# Side-chain swaps in a nanobody against a cell wall hydrolase

The target was a cell wall hydrolase from Glaesserella parasuis: MQNISFTEQILYHAKRSEPHESCGFVVSKGGELRYFPCENVAVDPINHFEISPDDWIRAESVGEIVAVVHSHPDSENEKGLPYLSTADRECQVRLNLPFWLACSGKLQKFRPI

The starting binder was this nanobody, numbered sequentially rather than by an antibody scheme: QLQLVESGGGLVQPGGSLRLSCEASGSISSIDYTAWYRQAPGKQRELVAWIIRVGLTNYADSVKGRFTISRDNAKNTVYLQMNSLRPEDTAIYYCAAFIYRRGIKTEHWGKGTPVTVSS

The two are predicted to dock like this:
Amino acid sequence: MQNISFTEQILYHAKRSEPHESCGFVVSKGGELRYFPCENVAVDPINHFEISPDDWIRAESVGEIVAVVHSHPDSENEKGLPYLSTADRECQVRLNLPFWLACSGKLQKFRPI
Amino acid sequence: QLQLVESGGGLVQPGGSLRLSCEASGSISSIDYTAWYRQAPGKQRELVAWIIRVGLTNYADSVKGRFTISRDNAKNTVYLQMNSLRPEDTAIYYCAAFIYRRGIKTEHWGKGTPVTVSS
Repeated sequence: MQNISFTEQILYHAKRSEPHESCGFVVSKGGELRYFPCENVAVDPINHFEISPDDWIRAESVGEIVAVVHSHPDSENEKGLPYLSTADRECQVRLNLPFWLACSGKLQKFRPI
Repeated sequence: QLQLVESGGGLVQPGGSLRLSCEASGSISSIDYTAWYRQAPGKQRELVAWIIRVGLTNYADSVKGRFTISRDNAKNTVYLQMNSLRPEDTAIYYCAAFIYRRGIKTEHWGKGTPVTVSS
């Protein structure tokens, strides 16, 4: 059995989801951080992510949501952008939660502003 | 049993505004999420907006920037503020509430409130 860190789980989910954006949550249970992967239910999942209300409720049943995670996938003609878009920042302000971004095999953390 | 009653629908001119209300018979704090759906004649029912217990909202692309979902826990009411209305917004609007208990999702639906946008 392979042991995969929750960070590796995030990056694996991002890679497996290409060309779609992956999304999910970092949840804390008993002081332990875990990755809760979600289905991207956006109408245009290549360029956007959306998490269903059902997944929000299910993640909350696992633990305290401490961050939202999504990816910016590479495409054939361009690399994913390694920063939050204006739309991502607007969403982050509304949520008041850290956003973690998986991009080109790296994970960056963005605190709410 | 939880009951939902919609109100605030009616006839309005293009460009006008309406506020729909969905009043619950019990505390809305026990509801995991509430959504507005609409169904135009001859079409499938479509999601318009939802709000979850922690206050996060989302909208169908066709209504983003024009509609706002909100809730008032003191009044056990969820609202849909509809601005810049268009003829294509004409539909019966339904309020739905969703509750999870022991992993089981239950759905509760109102009877709907009609909205007509026409000159």

Every structure here was modelled, and every effect on binding is a prediction, not a measurement.

## CDR3 and CDR2 along the target's helix

The first trial was Y100->I in the binder's CDR3, and the variant was predicted to bind about as well as the start. Tyrosine had hydrogen-bonded to target D54 and rested against target D54 and I57. Isoleucine kept the packing without the bond, while binder K105 gained packing against target D54, perhaps compensating. The starting design stayed in place.

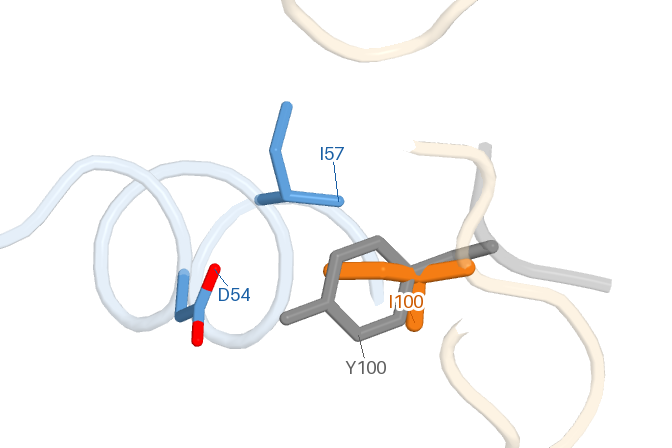
Y100->I beside target D54 and I57, with the old side chain in gray, the new one in orange and target residues in blue. Only one of the repeated predictions is pictured each time, with dashes for its possible hydrogen bonds; the text follows the consensus of the predictions, so the two can differ.

Next came L56->I in CDR2, and the computed verdict was beneficial. Both side chains lay against target W56 and L95, a greasy patch suited to either. Isoleucine branches closer to the backbone and may have fitted more snugly, but the unchanged contacts did not explain the gain. This became the best design so far.

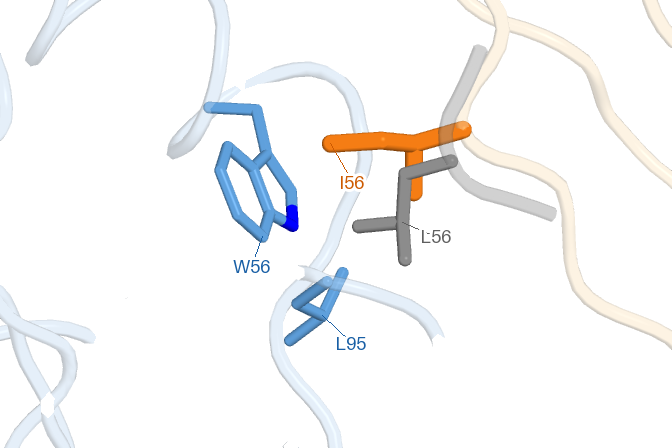
L56->I with target W56 and L95.

## CDR1 against target P53, D54 and I57

Y33->L, in CDR1, greatly impaired predicted binding. The tyrosine had covered target P53 and D54 and hydrogen-bonded to the aspartate; with leucine, the binder could not be placed reliably. Aromatic rings pack well against proline, and leucine offers neither a ring nor a hydroxyl, so either loss may have mattered.

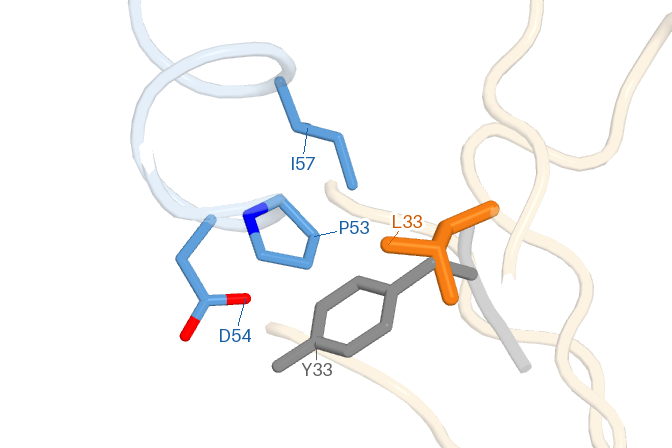
Y33->L with target P53, D54 and I57.

Pairing Y33->P with R53->H produced far looser modelled binding than the best design so far, with no dependable pose. Binder R53, in CDR2, had formed a salt bridge with target E60 at the start but had no stable partner by this stage. Proline removed the ring and hydroxyl that met target P53 and D54, making it a plausible cause, though neither swap was tried alone.

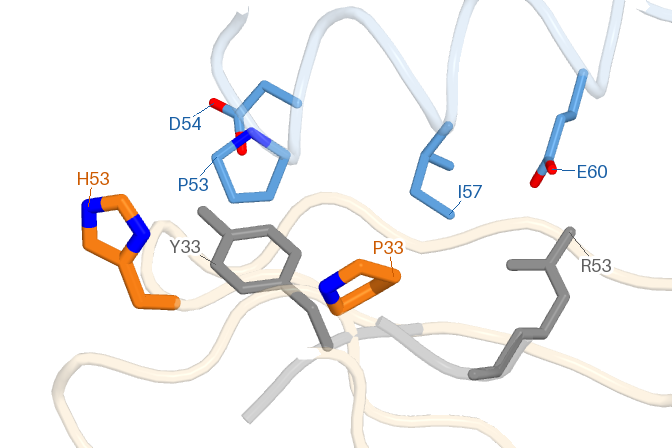
Y33->P and R53->H near target P53, D54, I57 and E60.

The D32->M variant was expected to bind much less strongly. Binder D32 had leaned on target I57, and methionine might seem a natural partner for that hydrophobic residue. Yet the modelled complex became uncertain, suggesting that a short polar side chain suited this part of CDR1 better.

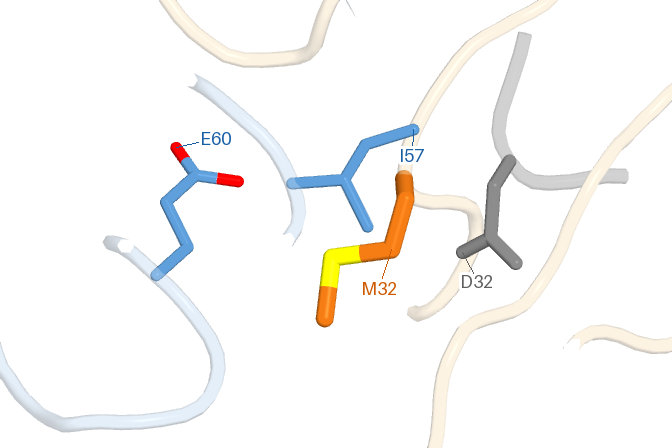
D32->M near target I57 and E60.

For D32->E, the predicted outcome was a large loss of affinity. Glutamate kept the charge and added just one methylene, but where aspartate had met target I57, no trustworthy arrangement emerged. Negative charge alone was apparently not enough.

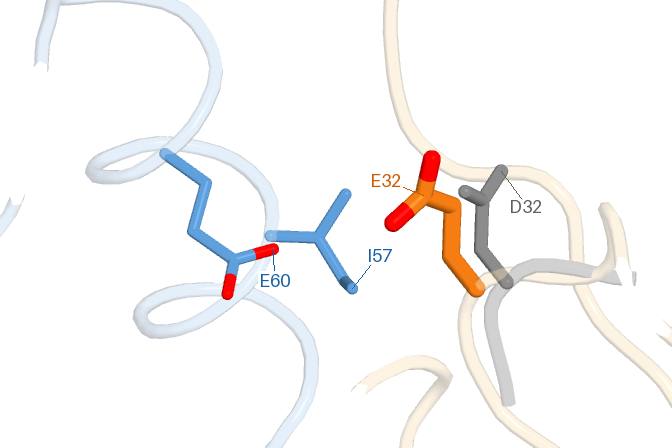
D32->E overlaid on the earlier design's pose, with target I57 and E60.

The D32->S variant bound worse in the prediction, though less drastically. Serine preserved the contact with target I57. Together, these swaps suggested that shortness helped at binder position 32, and that aspartate's shape or charge added something serine lacked. D32 stayed.

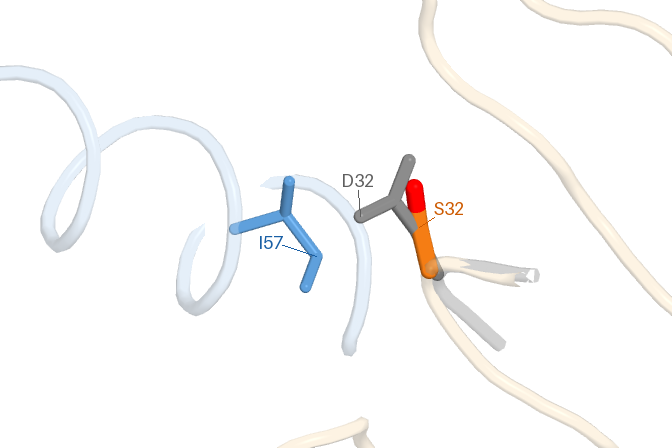
D32->S next to target I57.

## The polar contacts at target E50, D54 and R58

Back in CDR3, Y100->N was judged strongly detrimental to predicted binding. In the best design so far, the tyrosine hydrogen-bonded to target D54 and R58 and packed against target D54 and I57. Asparagine gave no convincing pose. It can form hydrogen bonds too, but probably lacked the packing surface that even isoleucine had supplied.

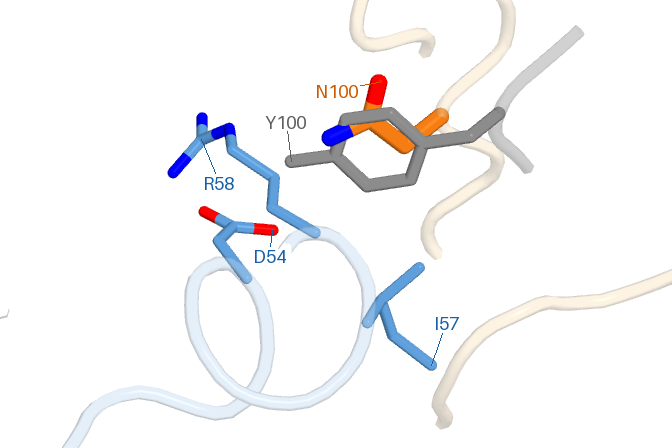
Y100->N with target D54, I57 and R58.

Combining D32->Q with N58->H sharply impaired modelled binding. Binder D32 had touched target I57, and binder N58, in CDR2, had hydrogen-bonded to target E50; the variant's placement was too uncertain to read new contacts. Glutamine fitted the pattern of longer side chains faring badly at position 32, but the histidine could also have contributed.

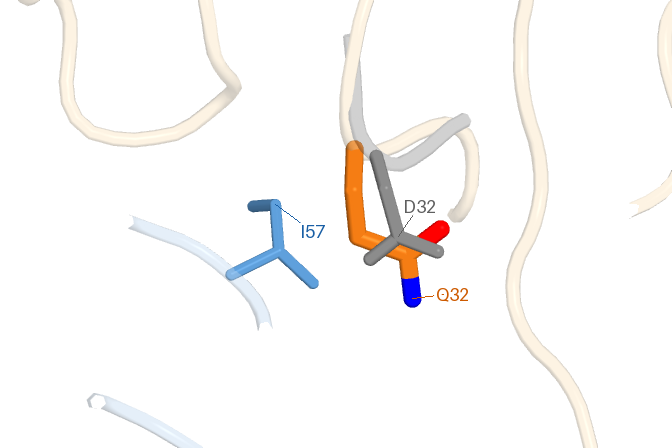
D32->Q superimposed on the earlier design's pose, beside target I57.

Y33->N together with Y100->N gave much looser predicted binding than the best design so far. Both tyrosines had packed against target D54 and hydrogen-bonded to it, and without them the binder found no reliable position. Since Y100->N had been very damaging alone, this trial said little about asparagine at position 33.

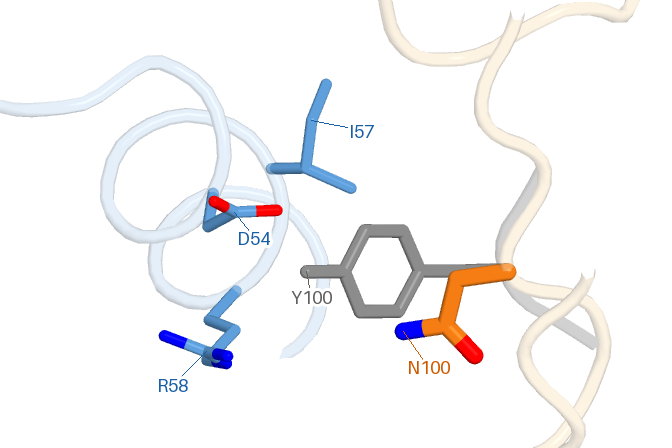
Y100->N laid over the earlier design's pose, with target D54, I57 and R58.

The variant carrying T57->V and Y100->W was predicted to bind less strongly. Neither threonine nor valine at binder position 57 made lasting contact with the target. Tryptophan kept the hydrogen bond to target D54 and the packing against target D54 and I57, but lay against target R58 instead of hydrogen-bonding to it. That exchange may have cost something, as may the valine, and neither swap was kept.

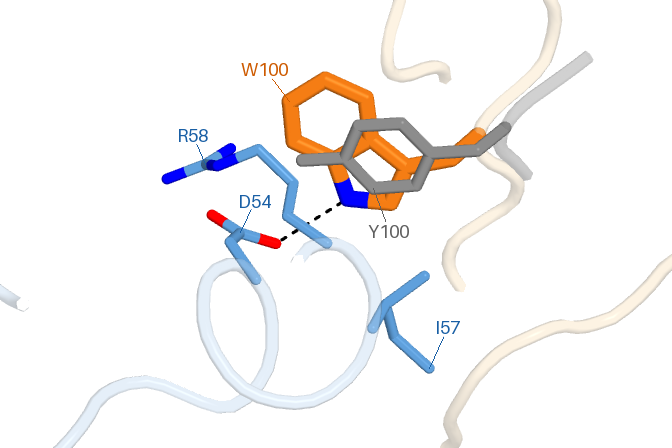
Y100->W among target D54, I57 and R58.

## CDR2 and the patch around target W56

For D32->S with I56->L, the prediction was a large drop in affinity. The original residues had met target I57 and the target's W56 and L95 patch, respectively, while the variant had no well-defined pose. Serine had already hurt alone, and leucine had ranked below isoleucine, so the two penalties plausibly compounded.

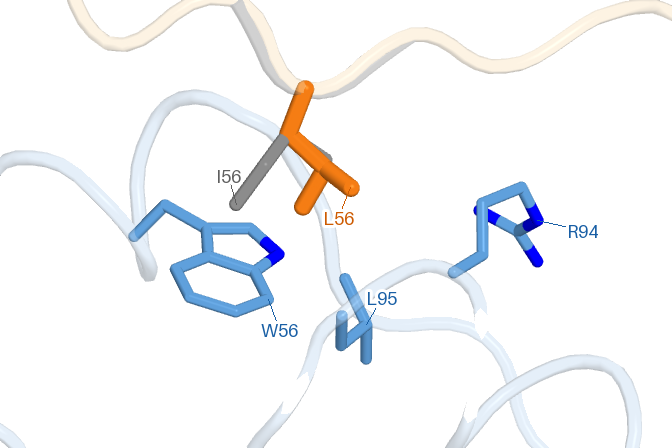
I56->L placed on the earlier design's pose, near target W56, R94 and L95.

The I56->A variant was computed to bind far worse. Isoleucine had reached target W56 and L95, whereas alanine left the binder without a credible placement. A lone methyl group was probably too small to cover that hydrophobic surface.

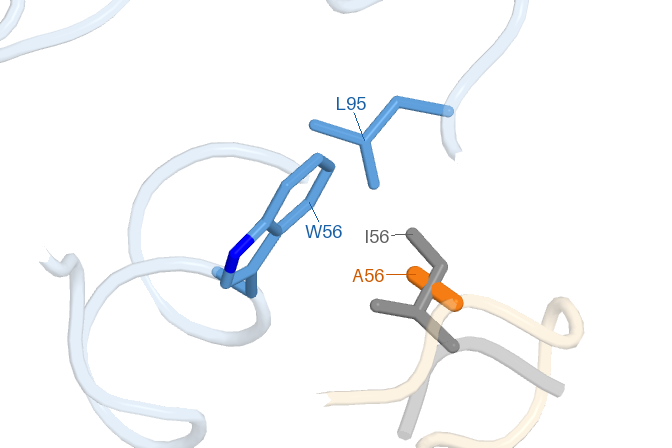
I56->A facing target W56 and L95.

Elsewhere in CDR2, I52->L came out as beneficial for predicted binding. Isoleucine had contacted target P53, W56 and I57. Leucine touched only P53 and W56 in this model, while binder T57 gained a backbone hydrogen bond to target R94. Moving the side chain's branch may have let the loop settle differently. L52 joined I56 in the best design so far.

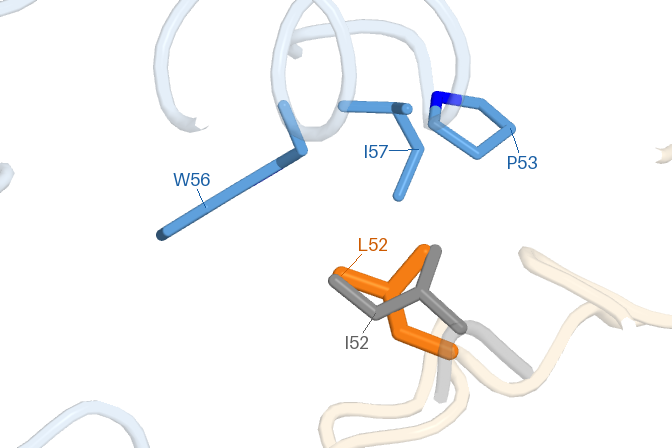
I52->L against target P53, W56 and I57.

## Around target D54 and R94

Y33->M, in CDR1, severely weakened expected binding. The tyrosine's contacts with target P53 and D54 gave way to an unresolved pose. Methionine is flexible and hydrophobic, but it fared as leucine had, again pointing to a need for the ring, the hydroxyl or both.

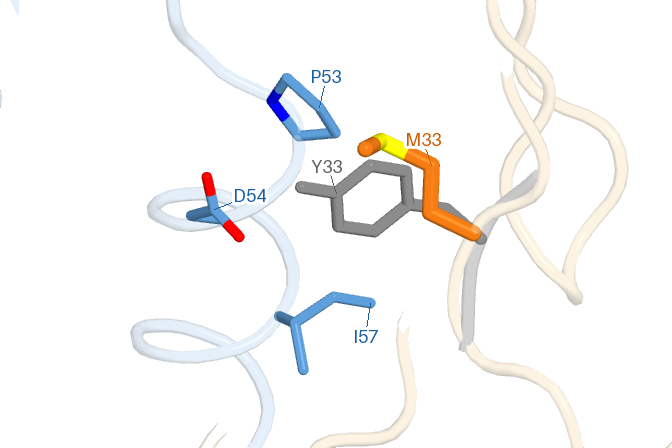
Y33->M mapped onto the earlier design's pose, with target P53, D54 and I57.

T57->W with Y100->H produced tighter predicted binding than the best design so far. Binder W57 retained the backbone hydrogen bond to target R94 and added packing against it, as a broad aromatic ring often does with arginine. Binder H100 preserved tyrosine's hydrogen bond to target D54 and its packing against target D54 and I57.

Meanwhile, the binder's framework residue D61 came near target E50, a potentially unfavorable meeting of negative charges. The added packing was a plausible source of the net gain, but neither swap was isolated. Both were carried forward.

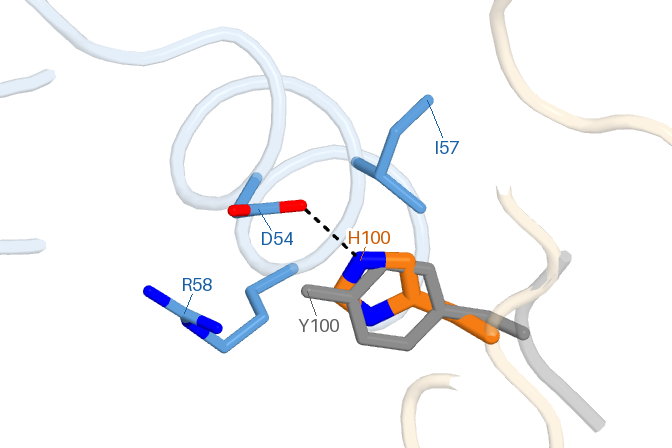
Y100->H alongside target D54, I57 and R58.

## The whole interface

The best design overall carried I52->L, L56->I, T57->W and Y100->H. It was predicted to bind far better than the start, and its interface was modelled with confidence.

Its sequence was: QLQLVESGGGLVQPGGSLRLSCEASGSISSIDYTAWYRQAPGKQRELVAWILRVGIWNYADSVKGRFTISRDNAKNTVYLQMNSLRPEDTAIYYCAAFIHRRGIKTEHWGKGTPVTVSS

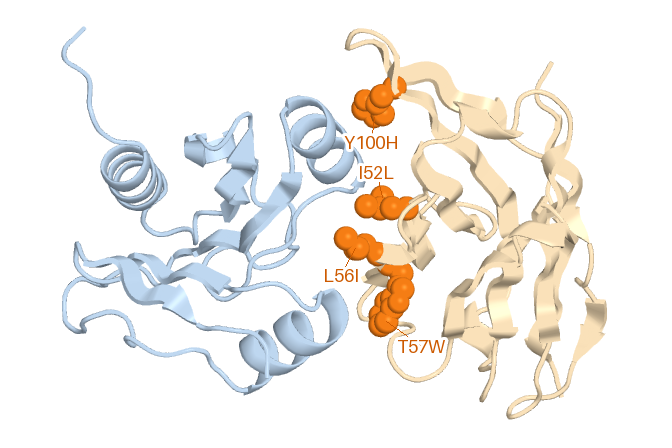
The final complex, with the target in pale blue, the binder in pale orange and side chains that differ from the start as orange spheres.

The predictions favored a binder that covered the target's helix at P53, D54, W56 and I57 while giving D54 polar partners. In the binder's CDR1, that meant tyrosine at position 33 for packing and a hydrogen bond, and the short aspartate at 32. In CDR3, K105 supplied a salt bridge to target D54, though it was never varied. Position 100 seemed to need packing surface: tyrosine and isoleucine ranked alike, and histidine served in the company of binder W57.

In the binder's CDR2, the predictions favored hydrophobic side chains of particular shapes against target W56, with leucine at 52 and isoleucine at 56 beside the unvaried W50. Tryptophan at 57 added contact with target R94, although its support came only from a paired swap. The changes to avoid were replacing binder Y33 with a nonaromatic residue, lengthening D32 or trimming it to serine, shrinking I56 to alanine, and putting asparagine at 100.